Antibody substitutions at the helical face of an Hpt domain

A phenylalanine, surrounded by aliphatic side chains and bordered by glutamates, marked this largely helical site on an Hpt domain-containing protein from Bacteroidota. The binder was an antibody Fv. All structures and outcomes here were computed, and no affinity was measured.

Target sequence: MKGIPDFSYLNEVSGGDYSIMLEFIQIFKEQLPEFVQQLNEAIENKNYQAVAAIAHKAKSTVSIFGMHEWATLLKQVQLDINQGIIPDNLKQMVVDFEKDGFEIIEEAIKYAEKNK

Starting antibody: VH: QVQLVQSGAEVKKPGSSVKVSCKASGGIFRLFGISWVRQAPGQGLEWMGWILPLFDYTNYAQKFQGRVIITADESSNTAYMELNSLKSEDTAVYYCAKRMYRKLPDGSYRYYRVLDIWGQGTMVTVSS VL: DIVLTQTPLSLPVSLGDQASISCRSSQSILDANGNNQLHWYLQKPGQSPKLLIYKASNRFSGVPDRFSGSGSGTDFTLKISRVEAEDLGVYFCSQWLHYPEITFGAGTKLELK

Modelled complex:
């Protein structure tokens, strides 16, 4: 489903600096469970404007970590909701997002350690 | 040539809210870490919190948690700080300031844990 | 919380004097990469703070070489070899070790005798 991680942007915005990479990774470690909780709550309450807002925020983070397919998917969720279209797989999307997010965090830590 | 230009002075009543803007020109706004720092008359500097637009990520000093909201609008290159439930003790000059970064020859960026460019400040007076 | 203690709080000088300002941290601010995350700012009257020295000893762009910073761990010093009128104002040390929180010293006012 999602592509192989591409850390070129993480490396670009961190200047290859291990300490800065760890700062950005720590931010994602904090954000991922928050995104998941907020998405699940918004979906449960049928608050699709909130879903679109959270998807927009999550897109920023996944873009930094080279999760390009996720960035495209999250953008499409925003666009669909703005047009009055409710994606029919949102609950499964959140499950997949959480799984892939934790995987990329682990890979990003390994990548940062190589640049130590 | 990054510049940070803040909104004008404000006079507020106790219990009200204030929202100060900080418009950036130059640089790449989403890469800025923008802090808000205040200075009461004749006093020192006090960090309130910050936003990193790259992640749309905020963090607040414990003293201000629950009263401060920091946001950014990438379409206008503007950060905002809103302080609620104002008291006379909140009378201060409010500064925005950005985290220092350097663009490297290979096109990447190096960040420093220091504030290099400051806005001109916004005086907020809370009269009781 | 990391507390920065500046001494003196007021430093009267004559133009041409050497000035020395101390900043002491309640705990070491040396990071794992060997960088002291201690910075110095000057705030001239009616102006916003301006960065002088970052990471204890690095002069920021455009800062004259009469300004120098030194120290490591908990004890830091800013020196001005020959004070000029444009150097008058309040000097703050600042630390940013445990991202994201920044703290500042109380300031040292450099003023004419």
């Amino acid at each position: 489903m999602k592509g192989i991680p591409d850390f070129s942007y993480l490396n670009e915005v961190s200047g290859g600096d291990y300490s800065i990479m760890l700062e950005f990774i720590q931010i994602f470690k904090e954000q991922l469970p928050e995104f998941v909780q907020q998405l699940n709550e918004a979906i449960e309450n049928k608050n699709y404007q909130a879903v679109a807002a959270i998807a927009h925020k999550a897109k920023s983070t996944v873009s930094i970590f080279g999760m390009h397919e996720w960035a495209t998917l999250l953008k499409q969720v925003q666009l669909d909701i703005n047009q009055g279209i409710i994606p029919d797989n949102l609950k499964q999307m959140v499950v997949d997002f959480e799984k892939d997010g934790f995987e990329i965090i682990e890979e990003a830590i390994k990548y940062a350690e190589k640049n130590k | 040539q990054v510049q940070l230009v803040q909104s004008g002075a404000e006079v507020k009543k106790p219990g009200s809210s204030v929202k100060v803007s900080c418009k950036a020109s130059g640089g790449i706004f989403r890469l800025f870490g923008i802090s808000w720092v205040r200075q009461a008359p004749g006093q020192g500097l006090e960090w309130m919190g910050w936003i990193l637009p790259l992640f749309d990520y905020t963090n607040y000093a414990q003293k201000f948690q629950g009263r401060v909201i920091i946001t950014a609008d990438e379409s206008s290159n503007t950060a905002y700080m809103e302080l609620n439930s104002l008291k006379s003790e909140d009378t201060a000059v409010y500064y925005c300031a950005k985290r220092m970064y350097r663009k490297l020859p290979d096109g990447s960026y190096r960040y420093y844990r220091v504030l290099d460019i400051w806005g001109q400040g916004t005086m907020v007076t809370v009269s009781s | 919380d990391i507390v920065l203690t500046q001494t003196p709080l007021s430093l009267p000088v004559s133009l041409g004097d050497q000035a020395s300002i101390s900043c002491r941290s309640s705990q070491s601010i040396l990071d794992a990469n060997g960088n002291n995350q201690l910075h110095w700012y000057l705030q001239k009257p009616g102006q916003s703070p301006k960065l002088l020295i970052y990471k204890a000893s690095n002069r920021f762009s455009g800062v004259p070489d009469r300004f120098s910073g030194s120290g490591s761990g908990t004890d830091f010093t800013l020196k001005i070899s020959r004070v000029e009128a444009e150097d008058l104002g309040v000097y703050f040390c600042s630390q940013w070790l445990h991202y994201p929180e920044i703290t500042f010293g109380a300031g040292t006012k450099l003023e004419l005798k």

Heavy- and light-chain residues carry the prefixes H: and L:, and target residues have none. Numbering is sequential along each chain. Each mutant was compared with the parent sequence, the best design up to that point, which changed only where stated.

1. H:Phe55 to Asp was combined with H:Arg99 to Lys. The phenylalanine had lain against Phe24, Ile27, Thr61, Ile64 and Phe65, its backbone hydrogen-bonded to Gln31, while the arginine formed a salt bridge with Glu23. The modelled interaction became far weaker, and no reliable pose emerged. Putting a carboxylate in a hydrophobic patch was probably costly, although lysine may also have reached Glu23 less well.

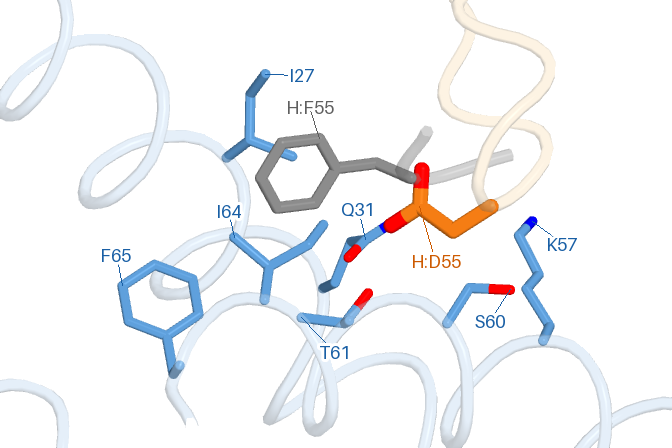
H:Phe55 to Asp, overlaid on the parent pose near Ile27, Thr61, Ile64 and Phe65, with the old side chain gray, the new one orange and target residues blue. Throughout, dashed lines are the polar contacts of just the one model drawn; the discussion ignores those that don't recur across predictions.

2. H:Tyr57, which touched Ile27 and hydrogen-bonded to Glu30, became Ser, and L:Asn33, which grazed Asp17 and Ser19, became Gln. Predicted binding was essentially unchanged. The serine only brushed Ile27 and Gln31, and the glutamine brushed Tyr18 and Ser19. A new backbone hydrogen bond from H:Asp56 to Lys57 may have offset the lost contacts.

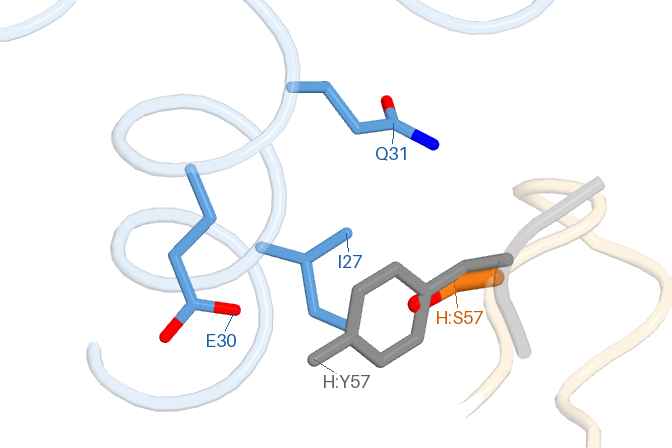
H:Tyr57 to Ser beside Ile27, Glu30 and Gln31.

3. This mutant carried H:Arg30 to Leu, H:Ser108 to Glu, H:Tyr109 to Phe and L:Asn33 to Tyr. The old residues had, respectively, hydrogen-bonded to Tyr9, touched Glu12, formed backbone hydrogen bonds with Glu12 and Gly15, and grazed Asp17 and Ser19. The set was predicted to impair binding severely. L:Tyr33 reached Tyr18 and Ser19, but the hydrogen bonds disappeared, leaving H:Glu108 and H:Phe109 resting on Gly15. Repulsion between the new glutamate and Glu12 could have displaced CDR-H3.

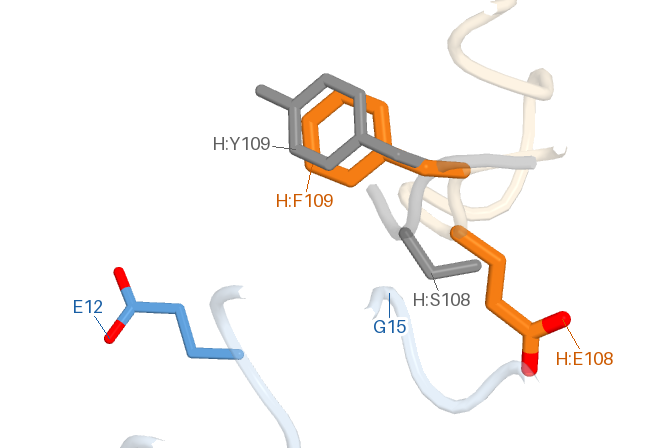
H:Tyr109 to Phe and H:Ser108 to Glu near Glu12 and Gly15, with the parent overlaid on the mutant pose.

4. H:Asp56 to Ala and H:Tyr111 to Val shortened side chains that had contacted Lys57 and Ile20, respectively. The modelled interaction weakened. Valine still met Ile20, but alanine scarcely reached Lys57; H:Arg30 also lost its bond to Tyr9, and H:Tyr57 its packing against Glu30. Removing a negative charge beside a lysine may have contributed.

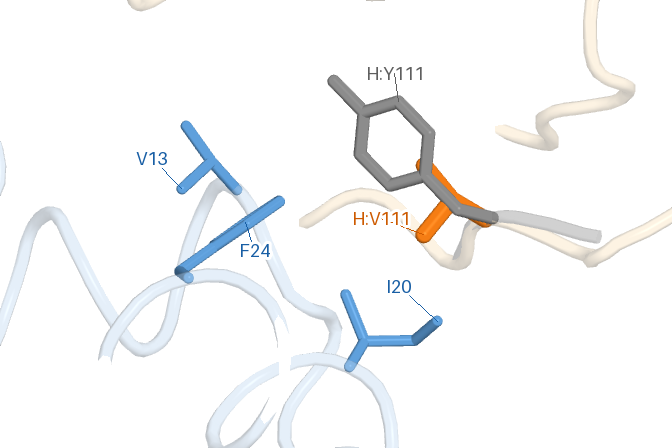
H:Tyr111 to Val beside Val13, Ile20 and Phe24.

5. H:Met100 to Arg, H:Ser108 to Gly, L:Ile29 to Leu and L:Asn35 to Asp came together. Only the serine had made a steady target contact, with Glu12. These substitutions were predicted to improve binding, and the mutant became the parent sequence. Glycine just skimmed Glu12 and the other three stayed off the target, so their contacts did not explain the gain. A change in loop shape was one possibility.

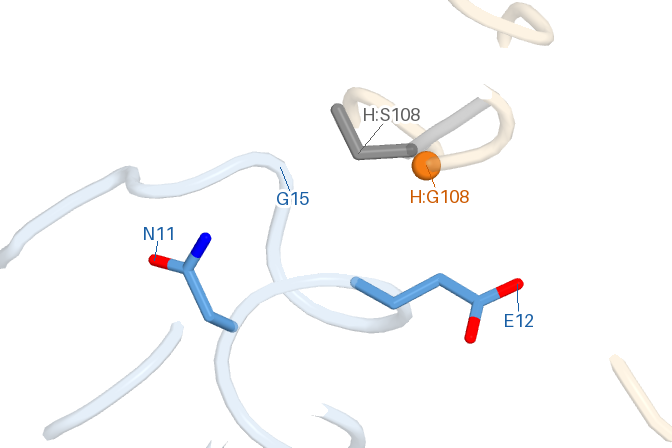
H:Ser108 to Gly near Asn11, Glu12 and Gly15.

6. H:Phe55 to Ser was paired with H:Tyr111 to Asn. The first ring had occupied the patch around Ile27 and Ile64, and the second now lay against Val13, Ile20 and Phe24. Predicted binding declined. Serine kept only the backbone bond to Gln31. Asparagine touched Ile20 and hydrogen-bonded to the Val13 backbone, while H:Leu54 reached Phe24. These additions apparently could not replace the nonpolar surface buried by two rings.

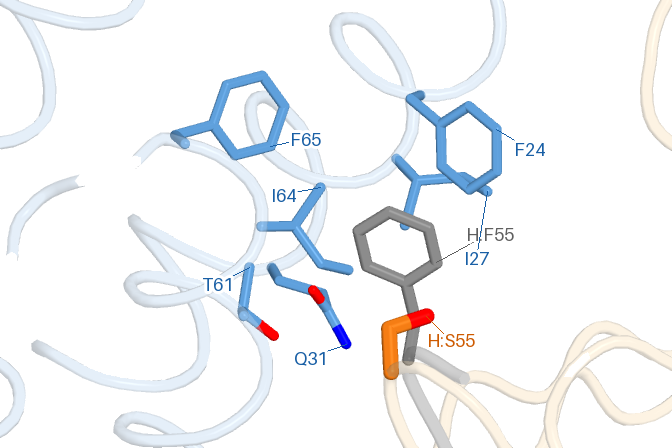
H:Phe55 to Ser among Phe24, Ile27, Gln31, Thr61, Ile64 and Phe65.

7. H:Arg99, the partner of Glu23, became Gln, and L:Asn33, now hydrogen-bonded to Asp17, became Phe. The modelled interaction weakened sharply, leaving no trustworthy pose. Glutamine cannot form a salt bridge and a phenyl ring cannot donate a conventional hydrogen bond, so either substitution could have been responsible.

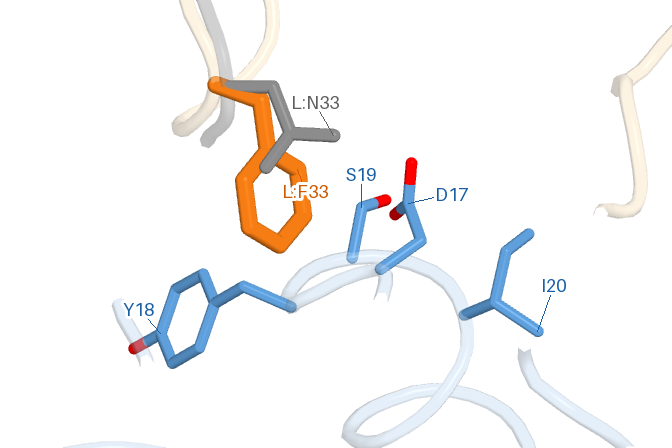
L:Asn33 to Phe, overlaid on the parent pose near Asp17, Tyr18, Ser19 and Ile20.

8. H:Leu54 to Thr accompanied H:Tyr109 to Glu. The leucine had spanned Val13 and Ile64, and the tyrosine had bonded backbone to backbone with Glu12 and Gly15. A large loss of binding was predicted. Threonine retained only Ile64, while glutamate lost both bonds and hovered over Glu12 through Gly15. As in mutant 3, an acid near Glu12 may have disturbed the backbone pairing.

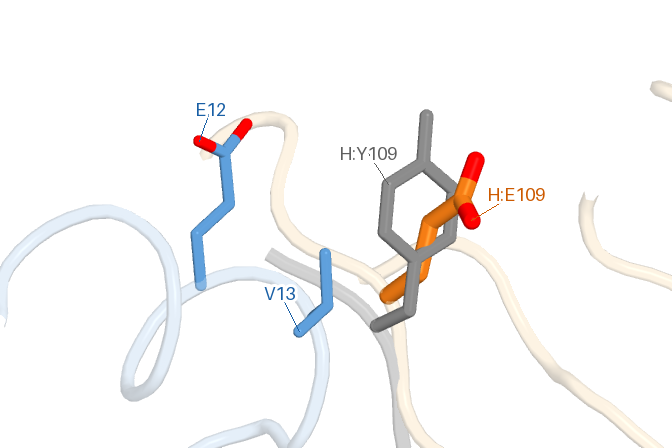
H:Tyr109 to Glu near Glu12 and Val13.

9. H:Tyr111 to Leu altered the contact with Val13, Ile20 and Phe24, and L:Asp31 to Thr replaced a residue lightly touching Ser19. The pair was predicted to impair binding. Leucine kept Ile20 and Phe24, and H:Leu31 and H:Leu54 picked up Val13 and Phe24, respectively, but threonine made no lasting contact. With hydrophobic packing largely preserved, the lost aspartate may have mattered.

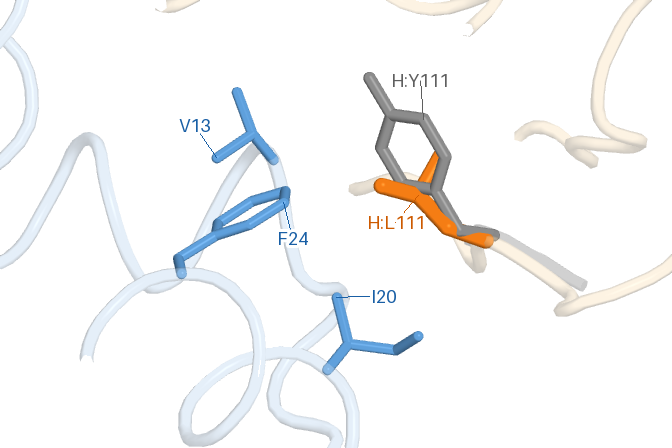
H:Tyr111 to Leu beside Val13, Ile20 and Phe24.

10. H:Tyr111, still against the same three residues, became Met, and L:Leu30, which had no steady contact, became Val. The modelled interaction grew stronger, and this mutant became the parent sequence. Methionine touched only Ile20 and valine stayed off the target. However, H:Leu54 gained Phe24, L:Asp31 hydrogen-bonded to Ser19, and L:Asn33 bonded to the Ser19 backbone. A flexible, unbranched side chain may have let neighbouring loops settle closer.

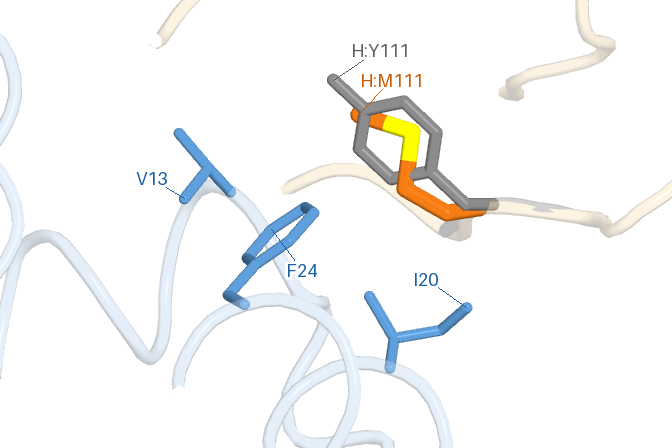
H:Tyr111 to Met beside Val13, Ile20 and Phe24.

11. H:Phe32 to Met, at a position without steady contacts, was combined with H:Met111 to Tyr, at the Ile20 contact. Binding was predicted to weaken. Tyrosine touched Ile20 and Phe24, but H:Leu54 lost Phe24, and L:Asp31 and L:Asn33 each lost a contact with Ser19. The ring seemed to gain its contact at its neighbours' expense.

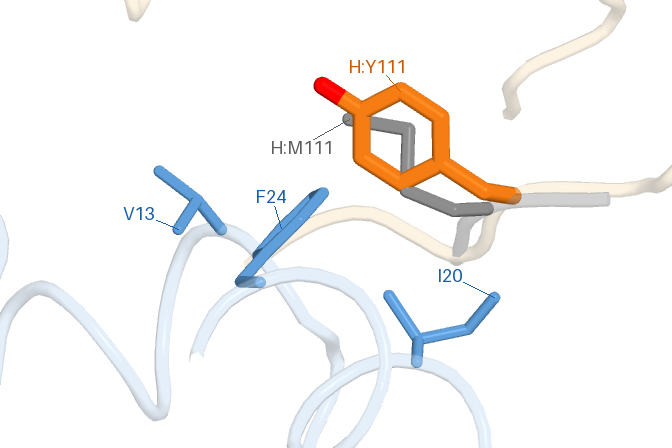
H:Met111 to Tyr beside Val13, Ile20 and Phe24.

12. H:Phe32 to Met was next paired with L:Pro100 to Asp; neither old residue had consistently touched the target. The modelled interaction stayed about the same, and neither new residue made a steady contact. This suggested that the tyrosine had caused the loss in mutant 11.

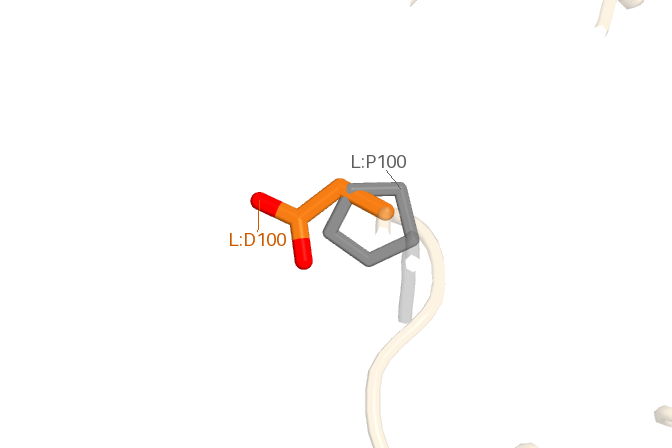
L:Pro100 to Asp, with no target residue near enough to be drawn.

13. H:Met111 to Tyr, again at Ile20, came with L:His98 to Lys, at a position lacking stable contacts. The modelled interaction got weaker. Lysine stayed off the target, and tyrosine again reached Phe24 while H:Leu54 lost it. Hydrogen bonds from L:Asp31 and H:Arg113 to Ser19 also vanished. The recurring pattern supported methionine over tyrosine, although neither substitution was tested alone.

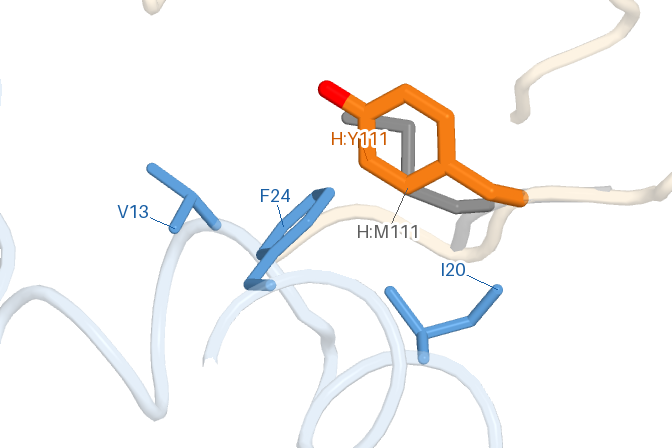
H:Met111 to Tyr against Val13, Ile20 and Phe24.

14. The substitutions were H:Arg30 to Gly, H:Gly108 to Tyr, L:Asn33 to Pro and L:Tyr99 to Glu. The old residues had, respectively, bonded to Tyr9, skimmed Glu12, bonded to Asp17 and Ser19, and rested on Glu23 and Ile27. Predicted binding fell steeply, and the model found no dependable pose. Lost hydrogen bonds, altered loop shapes and a new acid beside Glu23 were all plausible causes.

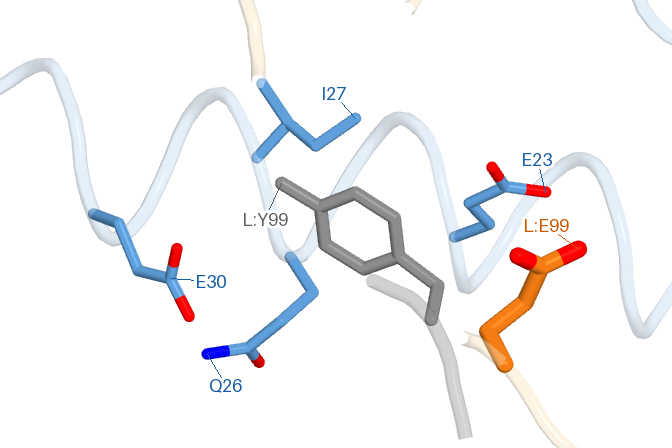
L:Tyr99 to Glu near Glu23, Gln26, Ile27 and Glu30.

15. H:Pro53 to Leu and L:Pro100 to Asp replaced two prolines without steady target contacts. They were predicted to improve binding and were both kept. Leucine made no lasting contact, and aspartate sat near the like-charged Glu30, so contacts did not explain the result. Since the aspartate had appeared in the neutral mutant 12, the leucine may have helped, perhaps by relaxing the loop bearing H:Leu54 and H:Phe55.

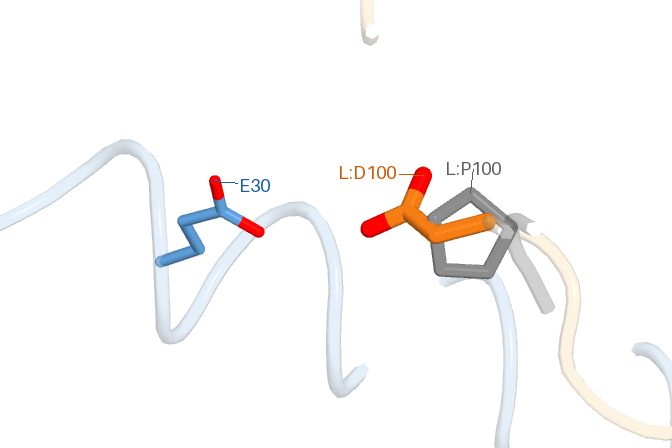
L:Pro100 to Asp near Glu30.

Mutant 15 was the best design overall, combining the substitutions of mutants 5, 10 and 15. Its interface was confidently modelled, and its predicted binding was far stronger than at the start.

Final antibody: VH: QVQLVQSGAEVKKPGSSVKVSCKASGGIFRLFGISWVRQAPGQGLEWMGWILLLFDYTNYAQKFQGRVIITADESSNTAYMELNSLKSEDTAVYYCAKRRYRKLPDGGYRMYRVLDIWGQGTMVTVSS VL: DIVLTQTPLSLPVSLGDQASISCRSSQSLVDANGDNQLHWYLQKPGQSPKLLIYKASNRFSGVPDRFSGSGSGTDFTLKISRVEAEDLGVYFCSQWLHYDEITFGAGTKLELK

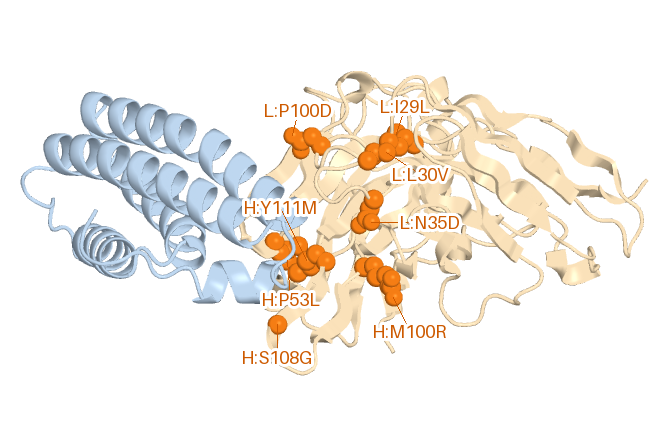
The final complex, with the target pale blue, the antibody pale orange and side chains differing from the start shown as orange spheres.

The predictions favored a hydrophobic centre with a polar rim, though every mutant combined substitutions, so individual preferences remained inferences. The centre suited H:Phe55 against Phe24, Ile27, Thr61, Ile64 and Phe65, H:Leu54 across Val13, Phe24 and Ile64, and flexible H:Met111 on Ile20. On the rim, the favored design placed H:Arg99 and H:Arg113 at Glu23, H:Arg110 at Asp17, and the small polar L:Asp31 and L:Asn33 at Ser19. It also kept H:Asp56 by Lys57, L:Tyr99 on Glu23 and Ile27, and the H:Tyr109 backbone paired with Glu12 and Gly15, whereas H:Tyr57 appeared replaceable. The predictions argued against polar residues in the centre, acids near Glu12 or Glu23, replacing H:Arg99, and rings in place of L:Asn33 or H:Met111.